# Reading a lysine-rich helical surface: an antibody against an acyl carrier protein

The target is an acyl carrier protein from Candidatus Firestonebacteria, one of a family of small helical proteins that carry growing fatty acyl chains. The patch considered here poses a mixed chemical problem. Lysines line much of it, and their long, mobile side chains favor negatively charged partners. Between them lie small greasy spots formed by isoleucine, alanine, methionine and proline, which reward close-fitting nonpolar groups. A good binder has to serve both without burying a charge in the wrong place.

The binder is an antibody Fv, made of a heavy-chain domain (VH) and a light-chain domain (VL). Every structure here is a model, and every verdict on whether a replacement helps, hurts or leaves binding alone is also a computation, not a laboratory measurement. Residues are numbered sequentially along each chain.

Target sequence: MMIDDLKTVISQTVDMKGKVIKPEIRFVEDLGADYLDMVEVEMAVEDKFNIEILSDKNIVNIKTVADLIKIIKEKKDIQEALV

Starting binder: VH: DVQLKQSGSSLVQPSQSLSVTCTVSGFSLTSYGVHWVRQSPGKGLEWLGVIWYDGSTAYNAAFISRLSITKDNSKSQVFFKMNSLQARDTAIYYCARDKFESSPTGLIEYWGQGTSVTVSS VL: DIQVTQTPSSLSASLGGKVTITCKTSQDIDYILAWYQHKPGKGPRLLIHYGQYLEPGIPSRFSGSGSGRDYSFSISNLEPEDIATYYCLQFSSPPTFGGGTKLEIK

A model of the two together, with the target as the first chain:
């Protein structure tokens, strides 16, 4: 579910380098993502999941797909608690 | 070659404190979090707390009043201290490394050998 | 905090058979669940992360599936070395282990 949506978002914003997206995949070391690529990934995730990442100063280090999974889950849990 | 080596077994009297040292190698404590987990007779595994790569900590709410986790990055050592032990605290205590570098995920991968702790009744 | 109910608490099965263990969570954890094997005298061994991803060196006869609040772990072609206690771990927010399943092979 979430990981499948993330695979789609990542594949549309970063060259997969022939790799299968898994939680342990690293954006820089495995996919060769640069700063602009990471901004584009974060924007696409914000749009897909209706959450805020780029404006959140407490989010300082996104290295892996697992980091995004954790952020999405935390943001969605906060949103659900406020409803 | 990731290793977590724990200080040895303890026999503890009621109300005394437990101290366990976890000495790590093959990774830096500034890069990975270290968890503490115990396995008590008949109860299974129980997560106790974590010290993250940046030195911040989180504790199981049931233990927070008597549990302290600290570390010395330069010595590659993590220190576990639990106060006011009772018979129900008899268990094997483990330190274990978080799987991901510089990420507070909670996924535990590499485990120490365990420290057997017996609290006499 | 998230409660985890693991069933069954014990299993007995034949060599070459298949077993399935279930973990149910009190809220949706979006695959943020792992499976461990624990044998006496050793630390637990991570088998599967994020619901379905096998760790390096773990045989494909081990598998995980599920979604939302319901997660399953299976071992096929049971071998003598599979005698152990198995645990799930949800790690969405503060980590919580299931109660464990003791597997015996007759």
């Amino acid at each position: 579910m979430m990981i499948d949506d993330l695979k789609t978002v990542i594949s549309q914003t970063v060259d997969m380098k022939g790799k299968v997206i898994k939680p342990e995949i690293r954006f820089v070391e495995d996919l060769g993502a640069d700063y602009l690529d990471m901004v584009e990934v974060e924007m696409a995730v914000e749009d897909k999941f209706n959450i805020e990442i780029l404006s959140d100063k407490n989010i300082v280090n996104i290295k892996t797909v697992a980091d995004l999974i954790k952020i999405i889950k935390e943001k969605k849990d906060i949103q659900e608690a406020l409803v | 070659d990731v290793q977590l080596k724990q200080s040895g077994s303890s026999l503890v009297q009621p109300s005394q404190s437990l101290s366990v040292t976890c000495t790590v190698s093959g990774f830096s404590l500034t890069s990975y979090g270290v968890h503490w987990v115990r396995q008590s007779p008949g109860k299974g595994l129980e997560w106790l707390g974590v010290i993250w790569y940046d030195g911040s900590t989180a504790y199981n709410a049931a233990f927070i009043s008597r549990l302290s986790i600290t570390k010395d990055n330069s010595k590659s050592q993590v220190f576990f201290k639990m106060n006011s032990l009772q018979a129900r605290d008899t268990a094997i205590y483990y330190c274990a490394r978080d799987k991901f570098e510089s990420s507070p995920t909670g996924l535990i991968e590499y485990w120490g050998q365990g420290t057997s702790v017996t609290v006499s009744s | 905090d998230i409660q985890v109910t693991q069933t069954p608490s014990s299993l007995s099965a034949s060599l070459g058979g298949k077993v399935t263990i279930t973990c149910k969570t009190s809220q949706d954890i979006d695959y943020i669940l792992a499976w461990y094997q624990h044998k006496p005298g050793k630390g637990p061994r991570l088998l599967i992360h994020y619901g379905q991803y096998l760790e390096p060196g773990i045989p494909s006869r081990f598998s995980g599936s599920g979604s939302g609040r319901d997660y399953s772990f299976s071992i096929s072609n049971l071998e003598p070395e599979d005698i152990a206690t198995y645990y799930c771990l949800q790690f969405s927010s503060p980590p919580t282990f299931g109660g464990g399943t003791k597997l015996e092979i007759k």

In the starting model, VH Phe100 packs against target Glu24 and Ala66, while VH Ser103 hydrogen-bonds to target Asp67. On the light chain, Asp30 forms a salt bridge with target Lys73, Ile32 packs on Ile69 and Lys73, and Tyr50 covers Pro23, Ala66 and Ile69. VL His49 adds a hydrogen bond to target Glu24. This is the first reference. Each step below is compared with the reference of the moment, which changes only when a variant is predicted to do better.

## 1. VH p.Phe100Leu with VL p.Tyr53Met

Two aromatic residues are replaced together. VH Phe100, in CDR-H3, packs on target Glu24 and Ala66. VL Tyr53, in CDR-L2, lies against Lys22 and Pro23 in a target loop.

In the p.Phe100Leu and p.Tyr53Met variant, the interaction with the target is predicted to be weakened, so the reference stays. Leu100 makes only loose contact around Pro23, Glu24, Thr64 and Ala66, and Met53 keeps Pro23 but loses Lys22. VH Ser103 gains a hydrogen bond to Thr64, while VL Tyr50 loses its packing on Ala66. A likely reason is the loss of broad aromatic surface, though the pair cannot show which replacement matters more.

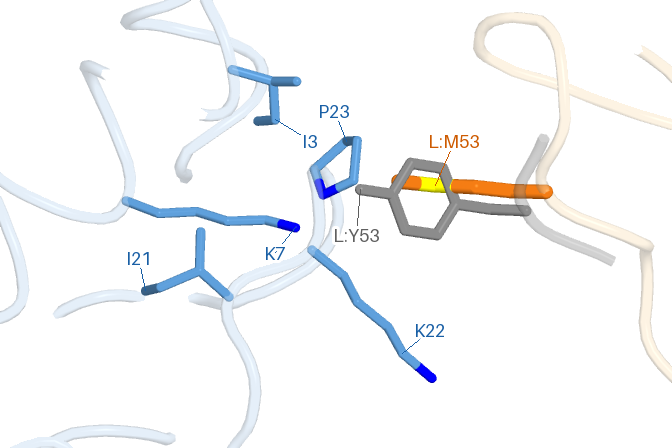
VL p.Tyr53Met, with the old side chain in gray, the new one in orange and target residues Ile3, Lys7, Ile21, Lys22 and Pro23 in blue. Each close-up shows one of several predicted models, with close polar atoms joined by dashes; only those that persist from model to model count as bonds in the text.

## 2. VH p.Glu101Ala

VH Glu101 is the neighbor of Phe100 in CDR-H3. In the reference it sits only loosely near target Lys63, a loop residue. Alanine removes the acid and most of the side chain.

p.Glu101Ala is predicted to weaken binding, and the reference is unchanged. Ala101 has no lasting contact with the target. The old contact was slight, but opposite charges attract even without tight packing, so the loss of a negative charge near a lysine is a reasonable explanation.

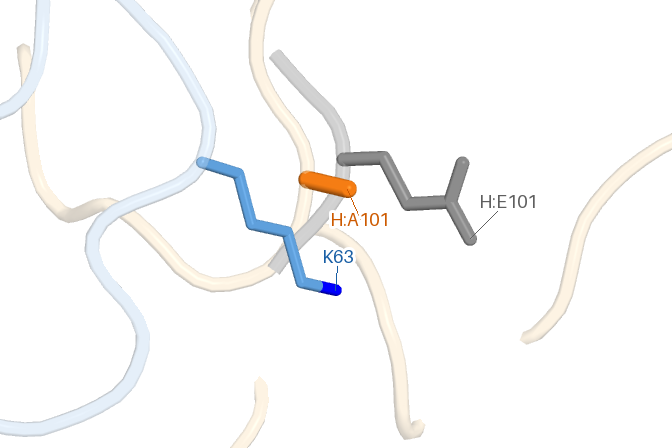
VH p.Glu101Ala, shown with target Lys63.

## 3. VL p.Tyr31Asp

VL Tyr31, in CDR-L1, packs its ring on Met1 at the start of the target chain. Aspartate is smaller and negatively charged, so this replacement exchanges greasy surface for polarity.

With p.Tyr31Asp, the overall complex is expected to be more tightly bound, and the variant becomes the new reference. The Asp31 side chain hydrogen-bonds to the backbone of Met1 and also packs on Ile3. Elsewhere, VL Ser92 now packs on Lys73. The gain probably reflects a compact polar group finding a polar partner that the ring did not use.

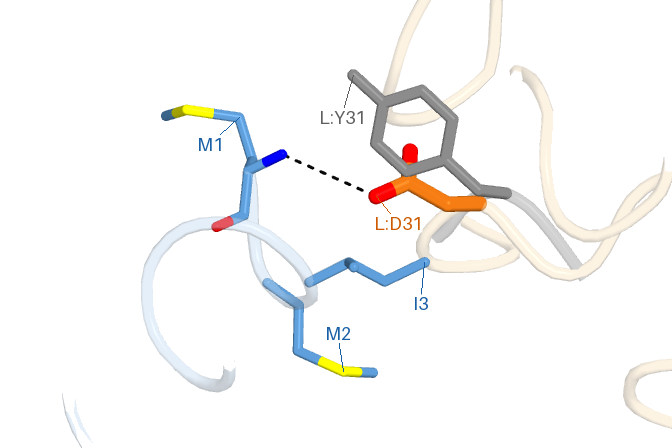
VL p.Tyr31Asp, shown with target Met1, Met2 and Ile3.

## 4. VL p.Tyr53Phe

Position 53 of VL returns, this time alone. In the new reference, Tyr53 packs on target Ile3, Lys22 and Pro23. Phenylalanine keeps the ring and drops only the hydroxyl.

Model output for p.Tyr53Phe: essentially unaltered binding to the target. The reference keeps its tyrosine. Phe53 packs on the same three residues, although the salt bridge between VL Asp30 and target Lys73 is absent from this model. The ring appears to do most of the work here, with the hydroxyl adding little.

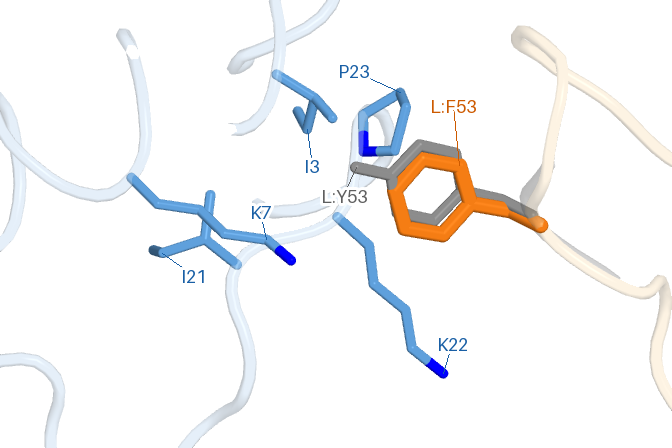
VL p.Tyr53Phe, shown with target Ile3, Lys7, Ile21, Lys22 and Pro23.

## 5. VH p.Phe100Tyr

This is the reverse exchange, at VH position 100: a hydroxyl is added to the ring that packs on target Glu24 and Ala66.

In the p.Phe100Tyr variant, the interaction with the target is predicted to be greatly weakened, and the reference stands. Tyr100 still packs on Ala66 but no longer on Glu24, and the salt bridge from VL Asp30 to Lys73 disappears as well. The extra polar group probably suits this snug, largely nonpolar spot poorly.

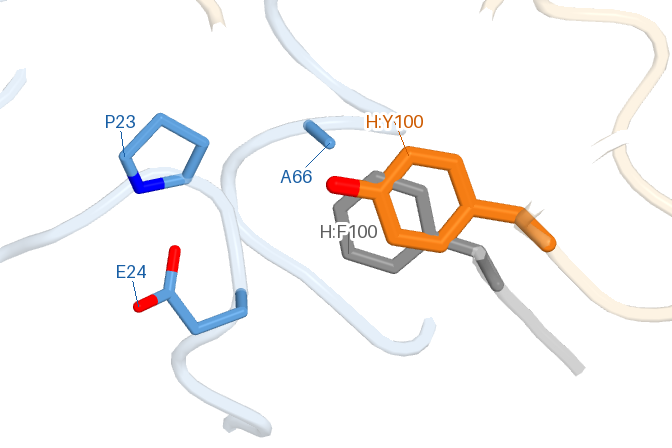
VH p.Phe100Tyr, shown with target Pro23, Glu24 and Ala66.

## 6. VH p.Phe100Tyr with VL p.Ser92Tyr

The same heavy-chain replacement is now joined by one in CDR-L3. VL Ser92 is a small residue packing on target Lys73, and tyrosine is far larger.

The combination p.Phe100Tyr and p.Ser92Tyr is predicted to weaken binding severely, and neither change is kept. The model does not place either new tyrosine reliably, so its contacts cannot be interpreted. Since Tyr100 alone already carries a large predicted penalty, the result says little about Tyr92 in its own right.

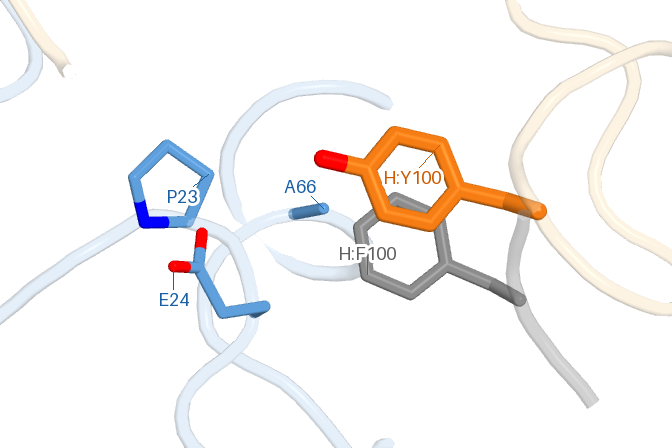
VH p.Phe100Tyr from the paired variant, shown with target Pro23, Glu24 and Ala66.

## 7. VL p.Pro94Leu

VL Pro94 also belongs to CDR-L3, but it has no lasting contact with the target. Leucine replaces a rigid ring with a flexible side chain.

With p.Pro94Leu, the overall complex is modelled as more tightly bound, and leucine is carried into the reference. Leu94 does not settle against the target either, so direct contacts do not explain the gain. Proline restricts the backbone, and its removal may let the loop adopt a better shape, but that remains a guess.

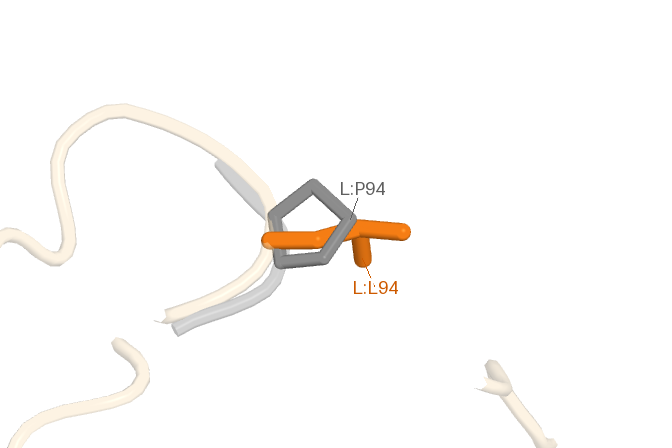
VL p.Pro94Leu, with no target residue close enough to be drawn.

## 8. VL p.Ile32Leu

VL Ile32, in CDR-L1, packs on target Ile69 and Lys73, which lie along one helix. Leucine has the same number of carbons, but branches at a different point.

Model output for p.Ile32Leu: impaired binding to the target. Isoleucine stays. Leu32 keeps Lys73 but loses Ile69. Around it, VL Tyr50 gives up Ala66 and Ser92 gives up Lys73, while VL Asp30 packs on Lys76 but comes near the like-charged Asp77. The altered side-chain shape probably fits the helix less well.

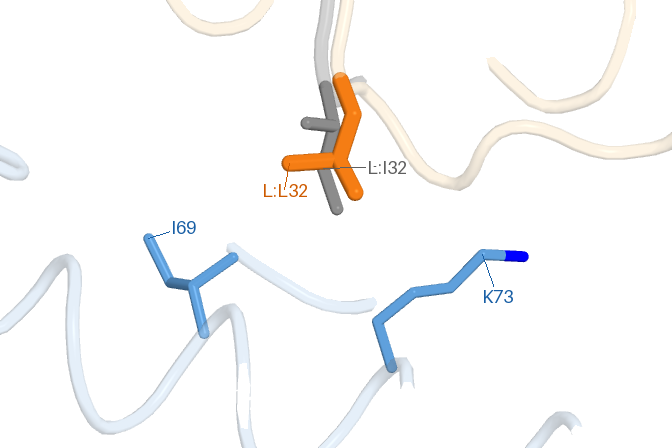
VL p.Ile32Leu, shown with target Ile69 and Lys73.

## 9. VL p.Ile32Val

At the same position, valine keeps the branching of isoleucine but is one carbon shorter. The contacts at stake are again target Ile69 and Lys73.

In the p.Ile32Val variant, the interaction with the target is predicted to be weakened, so isoleucine remains in the reference. Val32 only grazes Ile69 and no longer packs on Lys73. The shorter side chain likely leaves the greasy contact underfilled.

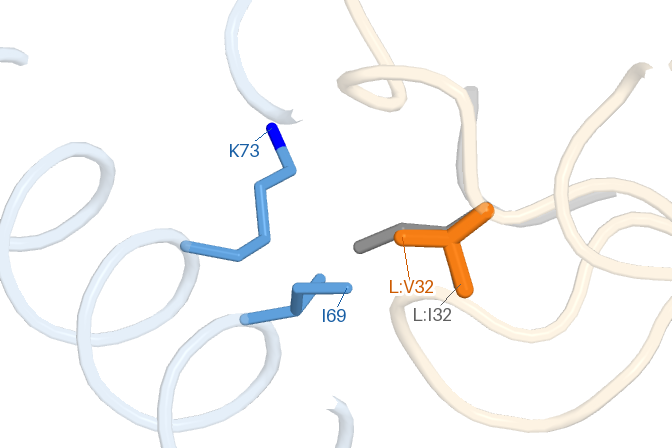
VL p.Ile32Val, shown with target Ile69 and Lys73.

## 10. VH p.Phe100Trp

VH Phe100 is tested with a larger aromatic group. The phenylalanine packs on target Glu24 and Ala66, and tryptophan offers more surface.

p.Phe100Trp is predicted to weaken binding by a wide margin, and phenylalanine is retained. Yet Trp100 packs on Glu24, Ala66 and also Pro23, so the contact list alone does not account for the result. The bulk of the double ring may impose a strain that such a list cannot show.

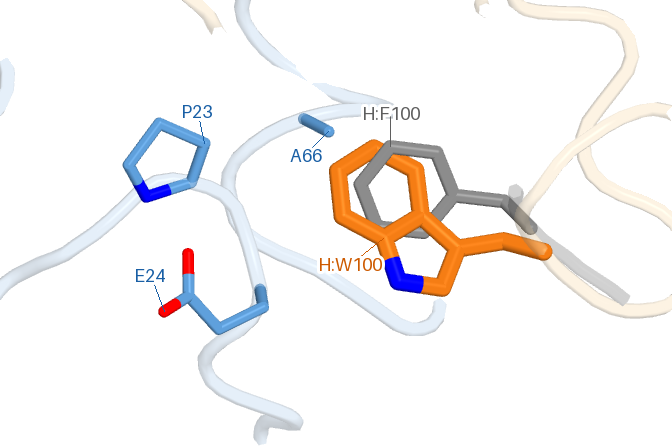
VH p.Phe100Trp, shown with target Pro23, Glu24 and Ala66.

## 11. VL p.Ile29Phe

VL Ile29 lies in CDR-L1 beside Asp28, whose backbone hydrogen-bonds to target Lys73. Ile29 itself has only a faint contact with that lysine. Phenylalanine is larger and flat.

With p.Ile29Phe, the overall complex is expected to be far more loosely bound, and the reference is untouched. Phe29 has the same faint contact with Lys73, so the contacts again offer no explanation. One possibility is that the bulkier ring disturbs the loop itself.

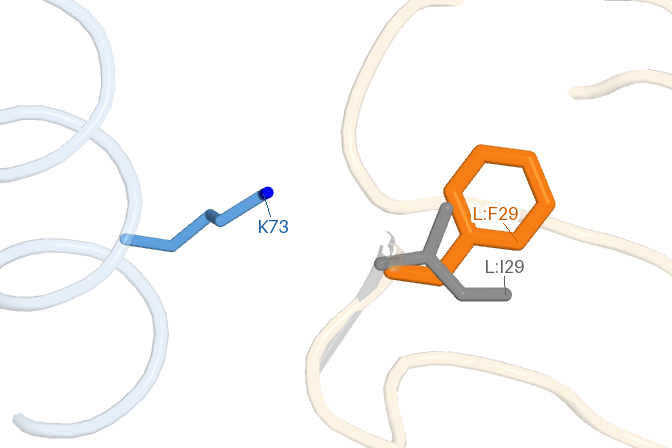
VL p.Ile29Phe, shown with target Lys73.

## 12. VH p.Asp98Asn with VL p.Gln52Tyr

One replacement falls in each chain. VH Asp98, in CDR-H3, and VL Gln52, in CDR-L2, both lack lasting contact with the target. The first change removes a negative charge, and the second adds an aromatic ring.

Model output for p.Asp98Asn with p.Gln52Tyr: improved binding to the target. Both replacements enter the reference. Neither new side chain gains a steady contact, and the backbone hydrogen bond from VH Pro104 to target Lys70 is lost. The contacts leave the gain unexplained, and the two contributions cannot be separated.

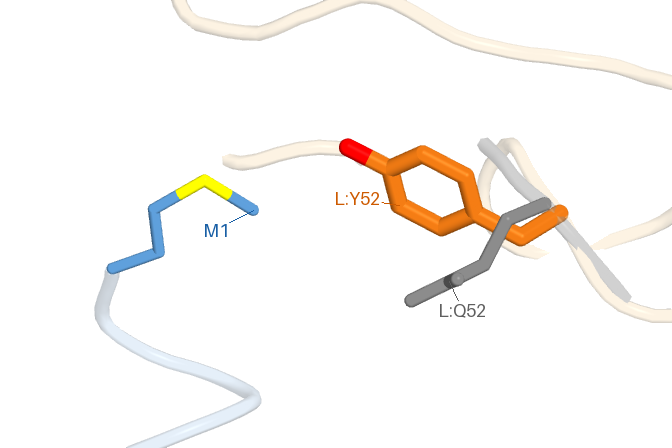
VL p.Gln52Tyr, shown with target Met1.

## 13. VH p.Pro104Tyr

VH Pro104, near the tip of CDR-H3, now has only a light contact with target Lys70. Tyrosine adds a large aromatic side chain there.

In the p.Pro104Tyr variant, the interaction with the target is predicted to be largely preserved, and proline stays in the reference. Tyr104 touches Lys70 as lightly as proline did. The added ring seems to find no useful surface at this edge.

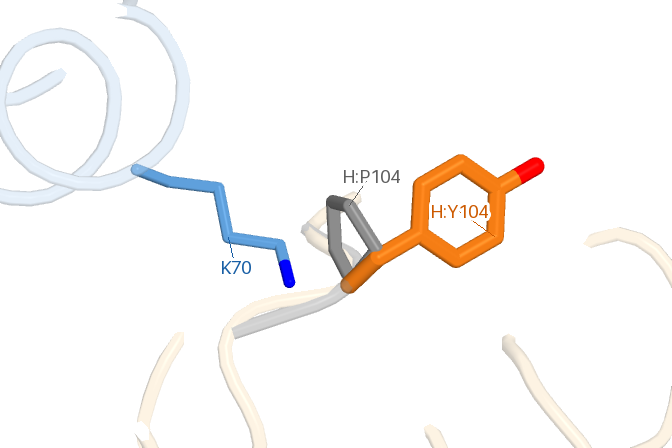
VH p.Pro104Tyr, shown with target Lys70.

## 14. VL p.Tyr50Lys

VL Tyr50, in CDR-L2, packs across target Pro23, Ala66 and Ile69, linking a loop to a helix. Lysine replaces its ring with a flexible, positively charged chain.

p.Tyr50Lys is predicted to weaken binding greatly, and tyrosine is kept. Lys50 has no dependable modelled position, so its contacts cannot be read. The likely problem is a positive charge replacing an aromatic ring over a nonpolar patch, on a surface already rich in lysine.

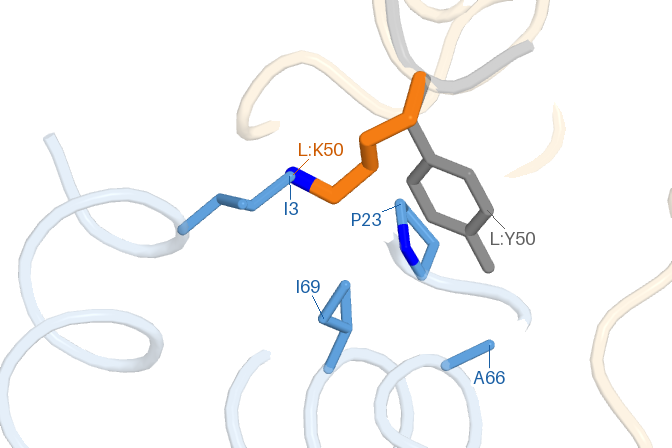
VL p.Tyr50Lys, laid onto the earlier design's pose, with target Ile3, Pro23, Ala66 and Ile69.

## 15. VH p.Phe100Asn with VH p.Ser102Tyr

Two CDR-H3 positions change at once. Phe100 packs on target Glu24 and Ala66, while Ser102 lies loosely near Asn61 and Lys63. Asparagine is small and polar; tyrosine is much larger than serine.

With p.Phe100Asn and p.Ser102Tyr, the overall complex is modelled as far more loosely bound, and the reference remains. Neither new side chain is placed reliably. Losing the nonpolar ring at position 100 is a plausible contributor, but the share due to Tyr102 is unknown.

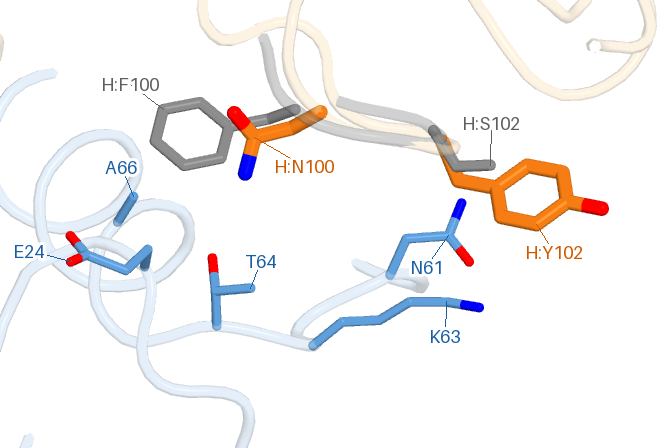
VH p.Phe100Asn and p.Ser102Tyr, shown with target Glu24, Asn61, Lys63, Thr64 and Ala66.

## 16. VL p.Asp30Thr

VL Asp30, in CDR-L1, packs on target Met2 and Lys73 and forms salt bridges with Lys73 and Lys76. Threonine is similar in size but uncharged.

Model output for p.Asp30Thr: severely impaired binding to the target. Aspartate stays. Thr30 still packs on Met2 and Lys73, but both salt bridges are gone. VL Tyr53 gains packing on Ile3, while the salt bridge between VH Glu101 and target Lys63 is lost. With the packing retained, the missing negative charge is the likeliest reason.

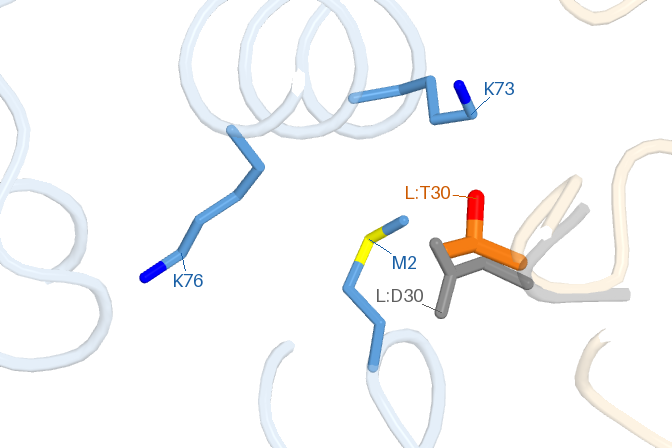
VL p.Asp30Thr, shown with target Met2, Lys73 and Lys76.

## The best design and what this target wants

The best design is the reference set at step 12. It carries VL p.Tyr31Asp, VL p.Pro94Leu, VH p.Asp98Asn and VL p.Gln52Tyr, and its predicted binding is far better than that of the starting binder.

Final binder: VH: DVQLKQSGSSLVQPSQSLSVTCTVSGFSLTSYGVHWVRQSPGKGLEWLGVIWYDGSTAYNAAFISRLSITKDNSKSQVFFKMNSLQARDTAIYYCARNKFESSPTGLIEYWGQGTSVTVSS VL: DIQVTQTPSSLSASLGGKVTITCKTSQDIDDILAWYQHKPGKGPRLLIHYGYYLEPGIPSRFSGSGSGRDYSFSISNLEPEDIATYYCLQFSSLPTFGGGTKLEIK

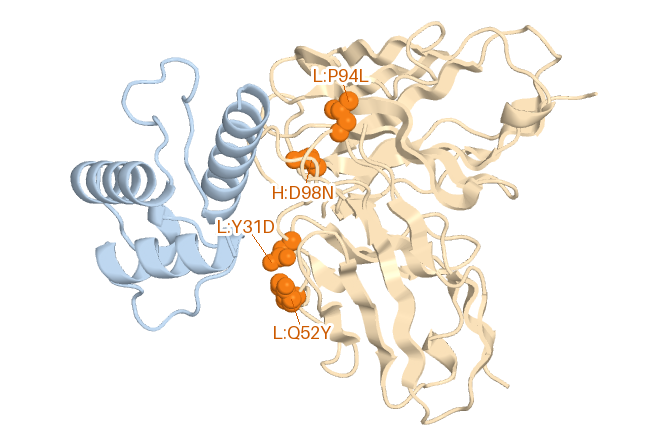
The whole final complex, with the target in pale blue, the binder in pale orange and the side chains that differ from the start as orange spheres.

The predictions favor acids facing the target's lysines. VL Asp30 pairs with Lys73 and Lys76, and VH Glu101 pairs with Lys63 in the final model. Removing either charge is predicted to hurt, much more so at Asp30. VL Asp31 works differently, through the backbone of Met1.

The nonpolar spots call for precise shapes. VH position 100 favors phenylalanine: tyrosine and tryptophan are each predicted to be far worse, while leucine and asparagine also fare badly, though only in paired variants. VL position 32 favors isoleucine over leucine or valine. VL position 50 favors tyrosine over lysine, the only alternative tried. At VL position 53, an aromatic ring seems sufficient, with or without its hydroxyl; methionine appears only in a losing pair.

The predictions advise against extra bulk at VH position 100 and VL position 29, and against a positive charge at VL position 50. They also leave open questions: the gains from VL Leu94 and from the VH Asn98 and VL Tyr52 pair have no explanation in direct contacts, so they are better treated as leads than as rules.